Client: The site's most distinctive residue is an arginine on a helix, salt-bridged to a glutamate of my nanobody. The target is a dinitrogenase iron-molybdenum cofactor biosynthesis domain-containing protein.

Target: MSKIAVPLFEDRVSPHFGTSRTMLLATVDHGAIQNEAIWEVGGNGPMEMARHLVSLGIQFLICGGIHRPYKDWLTRNGITVIENQKGKAKEVIRKWLQDRPSVVDPGPRNGKGEESGKRRKSIDEGRQKEIIR

Starting nanobody: QVQLAETGGGLVQPGGARTLSCAASESILSLEFIGWYRQAPGKPRELVAEIYSDGRTFYGDSLKGRFTISRDNAANTVNLQMNNLAPEDTALYYCNAGLLRNNYFREYWGQGTQVTVSS

Computed backbone of the complex, before any changes:
């Protein structure tokens, strides 16, 4: 079961990560969306959004444009960023699920350095949590 | 609807210490996060500290390790210990929290408590 976030503009992937007012939070399993929730973003900027994504246990961010420092920060904190996506958010999710080799992801450690995957232990000690219950 | 109430503000001498407390109308264990922002006059609101349900914490860049956030589960409060206070720490301090309920993740704010560090 994987946890996904998609910045929204109405029912579509937002063109820009940092300007979204809402975020789709979804869990996926067996190639399908199992649960979903809407996050009403608090408006304190893109770093607040990024911190919350990490702390909610998001594994994949499917987004449109994203400024490089936020993408890098998210990646260092174990979130795989799937950028430059457009269209209806749930259709983009379904297409992404069909194109993956597996719907099971063993972990969110998709950073550039393989030997550095535990550098965030002091911050990321919690287990991933179901964001939709 | 989460209600947040800040206490512990007031006047403090430079170099002094102060503890802010935030009481929540929901169990703090049910919140996804709870923490503190501050806003000085004419400046944007900035992160001070927040603590997540799994115990992870984040601190604002400008605090230089002087502030510590902690949960008191028995009192159902989140506390901000502030040490070595300086005039630039003068601000309105807001409690802030997030709750995931009924397929919505929403954020809530308290009214704020003033901390004034005399020059």

Consultant: None of these binders has been made or assayed, so structures and binding effects alike are predictions. Numbering is sequential along each chain, following no antibody scheme. Each variant is compared with the parent, the best design so far.

Client: What affinity change is expected for R56S+N103V? Binder R56, in CDR2, hydrogen-bonds to target V54's backbone and touches I123. Binder N103, in CDR3, rests on target A37 and pairs backbones with I38.

Consultant: A large predicted decrease. The variant finds no reliable placement, and neither swap can be blamed alone.

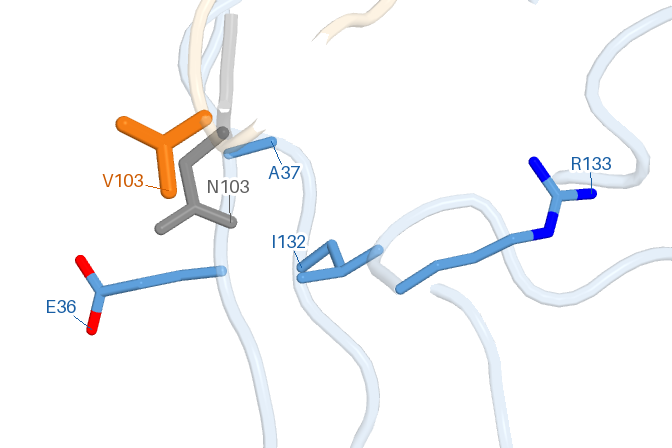
N103V overlaid on the parent's pose near target E36, A37, I132 and R133, with the old side chain gray, the new orange and the target blue. The close-ups each come from a single predicted structure, whose polar contacts are dashed; the description keeps to bonds found in a majority of the models.

Client: Does E32N enhance binding? Binder E32, in CDR1, lies against target L56.

Consultant: Yes, predicted binding is greatly enhanced, making this the parent. The pose shifts, N32 meets target S55 and hydrogen-bonds to its backbone, and binder F33 also reaches S55. The shorter, neutral amide probably suits this helix because it can donate a hydrogen bond, unlike a carboxylate.

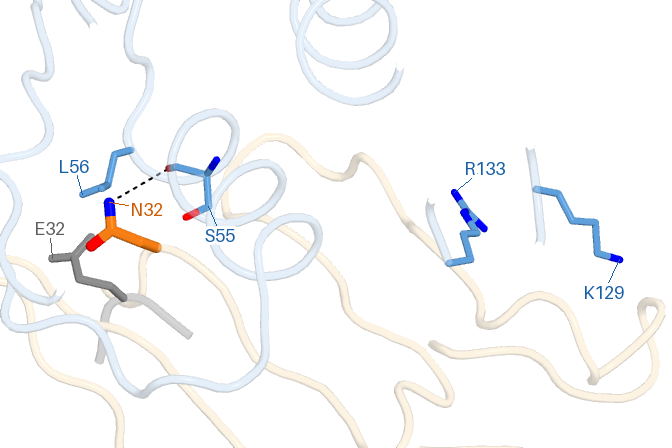
E32N near target S55 and L56.

Client: Which way does Y59Q shift affinity? Binder Y59, in CDR2, has no steady target contact.

Consultant: Neither way, as modelled, so the parent stays. Glutamine makes no lasting contact either, which probably explains it.

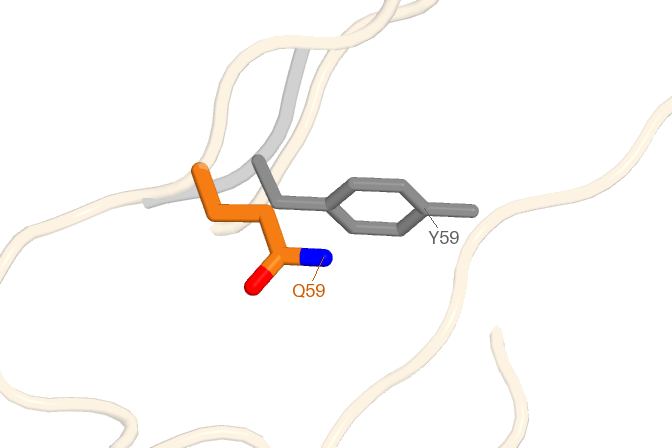
Y59Q, with no target residue close enough to draw.

Client: Is R56I worse than the parent? Binder R56 now only grazes target V54 and N77.

Consultant: Yes, predicted binding is far worse. Isoleucine brushes target K121, the pose moves, and binder N32 and F33 leave target S55. The arginine's faint contacts don't explain so large a loss.

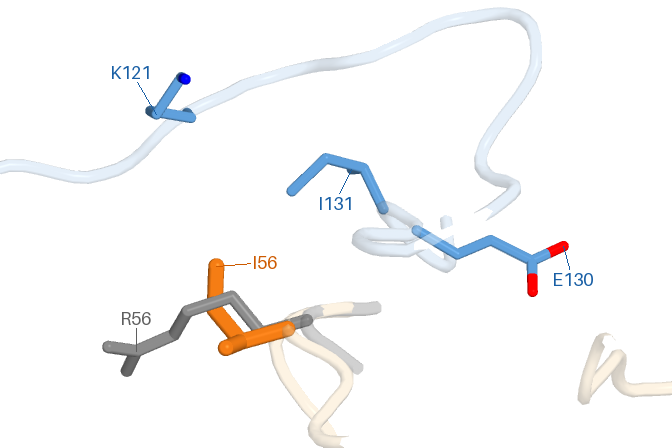
R56I near target K121, E130 and I131.

Client: Does Y104Q weaken or strengthen the grip? Binder Y104, in CDR3, leans on target I38.

Consultant: Neither, the predicted grip is essentially unchanged, and the parent stays. Glutamine only skims target A37 and I38, suggesting the ring's packing is dispensable.

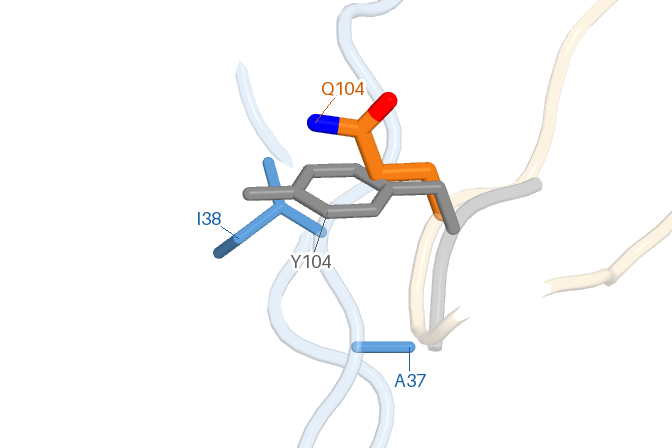
Y104Q near target A37 and I38.

Client: What change is expected for F105Y? Binder F105, in CDR3, sits against target W39, H52 and L56 and pairs backbones with I38.

Consultant: None to speak of in predicted affinity, so F105 stays. Tyrosine keeps those contacts and hydrogen-bonds to target H52, while binder N32 loses its bond to target S55. Gains and losses may cancel.

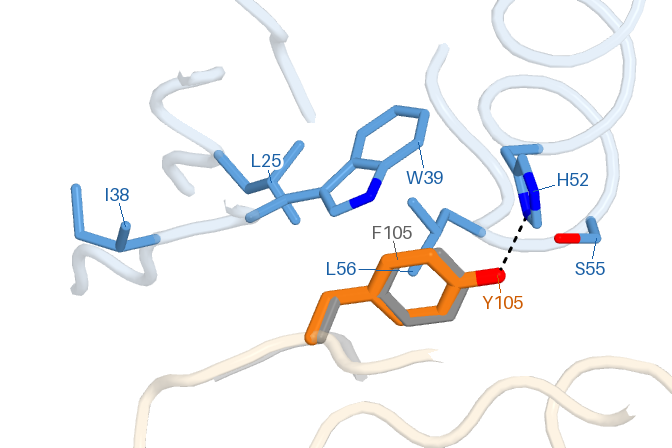
F105Y among target I38, W39, H52 and L56.

Client: Is binding enhanced by Y52A+Y59F? Binder Y52, in CDR2, covers target V54 and S55 and hydrogen-bonds to R51's backbone. Binder Y59 has no steady partner.

Consultant: No, predicted binding is diminished. A52 retains only target S55, and F59 stays unengaged. Losing the ring at 52 is the likelier cause, though that swap isn't isolated.

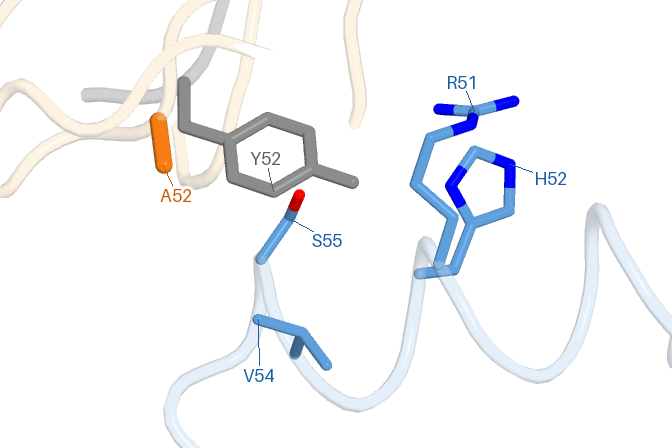
Y52A beside target R51, H52, V54 and S55.

Client: Predict the direction for Y52H+Y104R. Binder Y52 still meets target R51, V54 and S55, and binder Y104 meets target I38.

Consultant: Upward; predicted affinity rises, and this becomes the parent. Binder H52 keeps the packing against target V54 and S55 without the backbone bond, while R104 forms a salt bridge with target E40. Retaining a ring while adding a charge pair may explain the gain, but neither swap earns the credit alone.

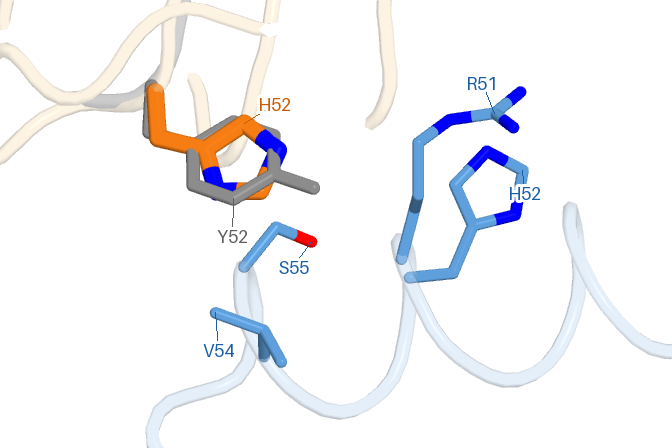
Y52H beside target R51, H52, V54 and S55.

Client: Is L29S worse than this parent? Binder L29, in CDR1, makes no consistent target contact.

Consultant: No, their computed binding is comparable, and the parent stays. Serine also finds no partner, so this position seems peripheral.

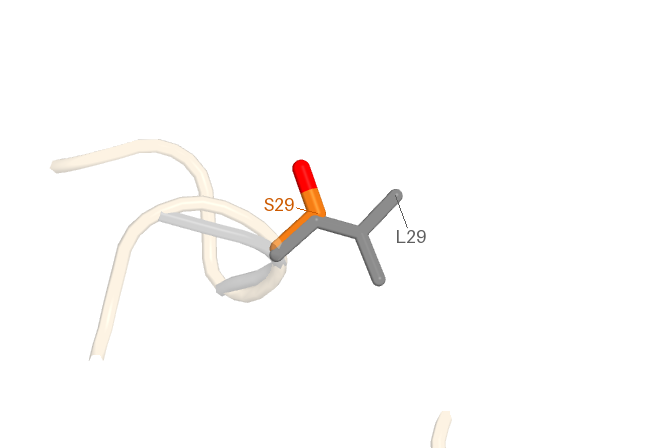
L29S, with no target residue within drawing range.

Client: Does N32E+H52L weaken or strengthen the grip? Binder N32 touches target S55 and bonds to its backbone, while binder H52 rests on target V54 and S55.

Consultant: It weakens the predicted grip. In a shifted pose, E32 returns to target L56, L52 keeps only target S55, and binder F58 leaves target R51 and W73. That fits the earlier preference for asparagine, though leucine may contribute.

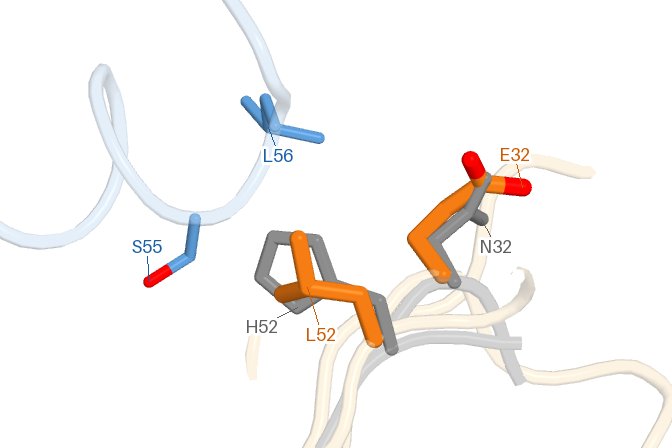
N32E+H52L near target S55 and L56.

Client: What is the expected change for L100F+F105L? In CDR3, binder L100 touches target L56, and binder F105 meets target I38, W39, H52 and L56.

Consultant: A large decrease in predicted affinity. F100 lies against target A37 and I132 instead. L105 adds target I132 and a backbone bond to E40, but loses target H52. The pose shifts, taking binder N32 and F33 off target S55. Relocating the ring may favor the strand at the helix's expense.

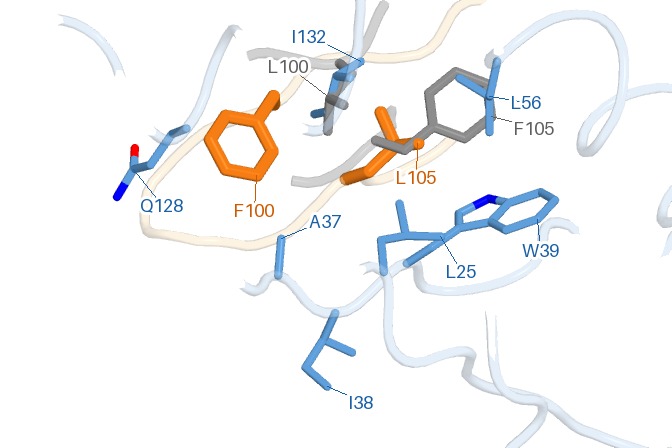
L100F+F105L among target A37, W39, L56 and I132.

Client: Does F58I enhance binding? Binder F58, in CDR2, presses against target R51 and W73.

Consultant: No, modelled binding is greatly diminished. Isoleucine hardly reaches target R51, the pose moves, and binder Y37 loses its hydrogen bond to that arginine. A flat ring probably spans arginine and tryptophan as a short, branched chain cannot.

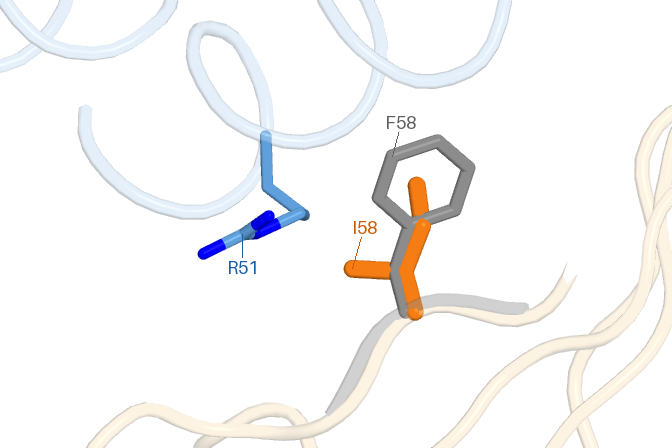
F58I beside target R51.

Client: Which way does F33I+H52F move affinity? Binder F33, in CDR1, contacts target H52 and S55; the binder's own H52 contacts target V54 and S55.

Consultant: Downward; predicted affinity drops steeply. Both replacements keep those partners, yet binder N32 trades target S55 for L56, and binder N103 loses a hydrogen bond to target N35. Altered shapes may disturb the surrounding fit, but the contacts don't single out either swap.

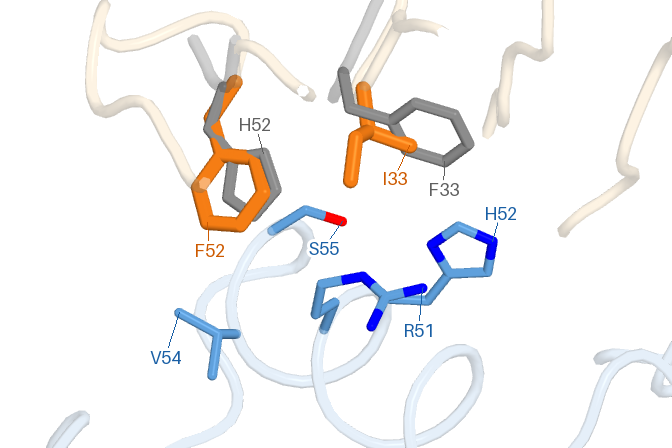
F33I+H52F beside target R51, H52, V54 and S55.

Client: Is F33L+F105Y worse than the parent? Both binder rings touch target H52, with F33 also on target S55, and F105 on target I38, W39 and L56.

Consultant: Yes, its predicted binding is far worse. L33 loses target S55, while Y105 adds target L25 and a hydrogen bond to target H52. The pose shifts, breaking binder E50's salt bridge to target R51. F105Y alone is neutral on an earlier parent, so suspicion falls on F33L or the combination.

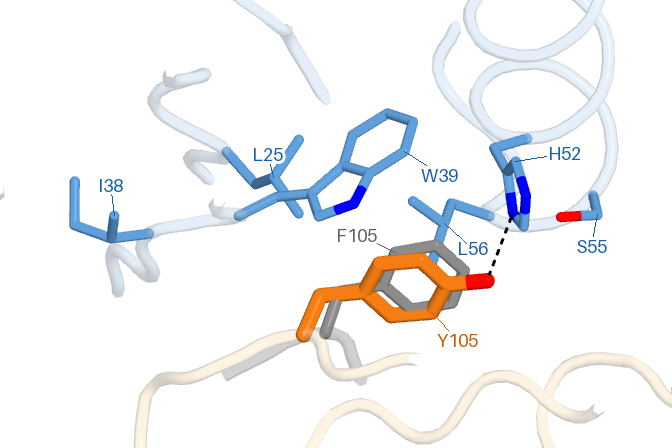
F105Y among target L25, W39, H52 and L56.

Client: Does F105M weaken or strengthen the grip? Binder F105 still touches target W39, H52 and L56 and bonds to I38's backbone.

Consultant: It greatly weakens the predicted grip. Methionine keeps all but target H52, and the pose shifts, separating binder N32 from target S55. A ring seems necessary to bridge strand and helix here, which also fits the tyrosine and leucine variants.

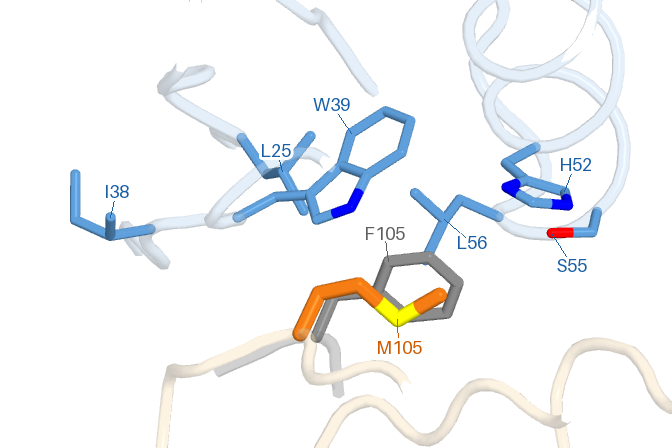
F105M among target I38, W39, H52 and L56.

Client: Which design comes out best overall?

Consultant: E32N+Y52H+Y104R, predicted to bind far better than the start, with a confidently modelled interface.

Final sequence: QVQLAETGGGLVQPGGARTLSCAASESILSLNFIGWYRQAPGKPRELVAEIHSDGRTFYGDSLKGRFTISRDNAANTVNLQMNNLAPEDTALYYCNAGLLRNNRFREYWGQGTQVTVSS

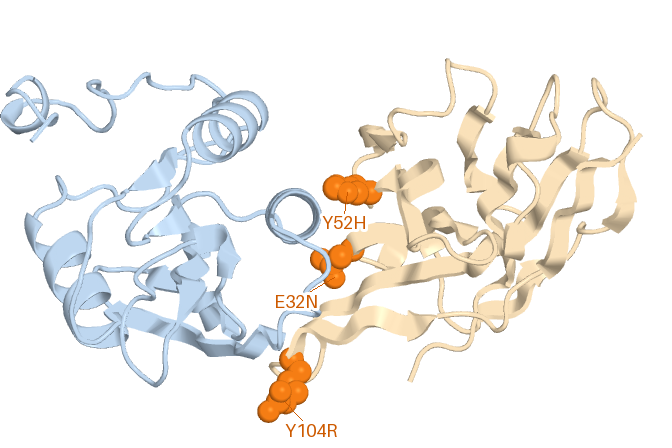
The final complex, target pale blue and binder pale orange, with the E32N+Y52H+Y104R side chains as orange spheres.

Client: So what does this target want from a binder?

Consultant: Along the helix, the predictions favor a small neutral amide at binder 32 for target S55, phenylalanine at 33 for target H52 and S55, and a polar ring at 52 for target V54 and S55. They favor surrounding target R51 with binder E50's charge, F58's ring, and framework Y37 and L47.

Along the strand, they favor backbone pairing from binder 103 and 105 to target I38, an aromatic at 105 reaching target W39, H52 and L56, and possibly a positive charge at 104 facing target E40.

Binder 29 and 59 look tolerant. The predictions argue against glutamate at 32, non-aromatic replacements at 33, 52, 58 or 105, and replacing binder R56, although the evidence at 33 and 52 comes only from paired swaps.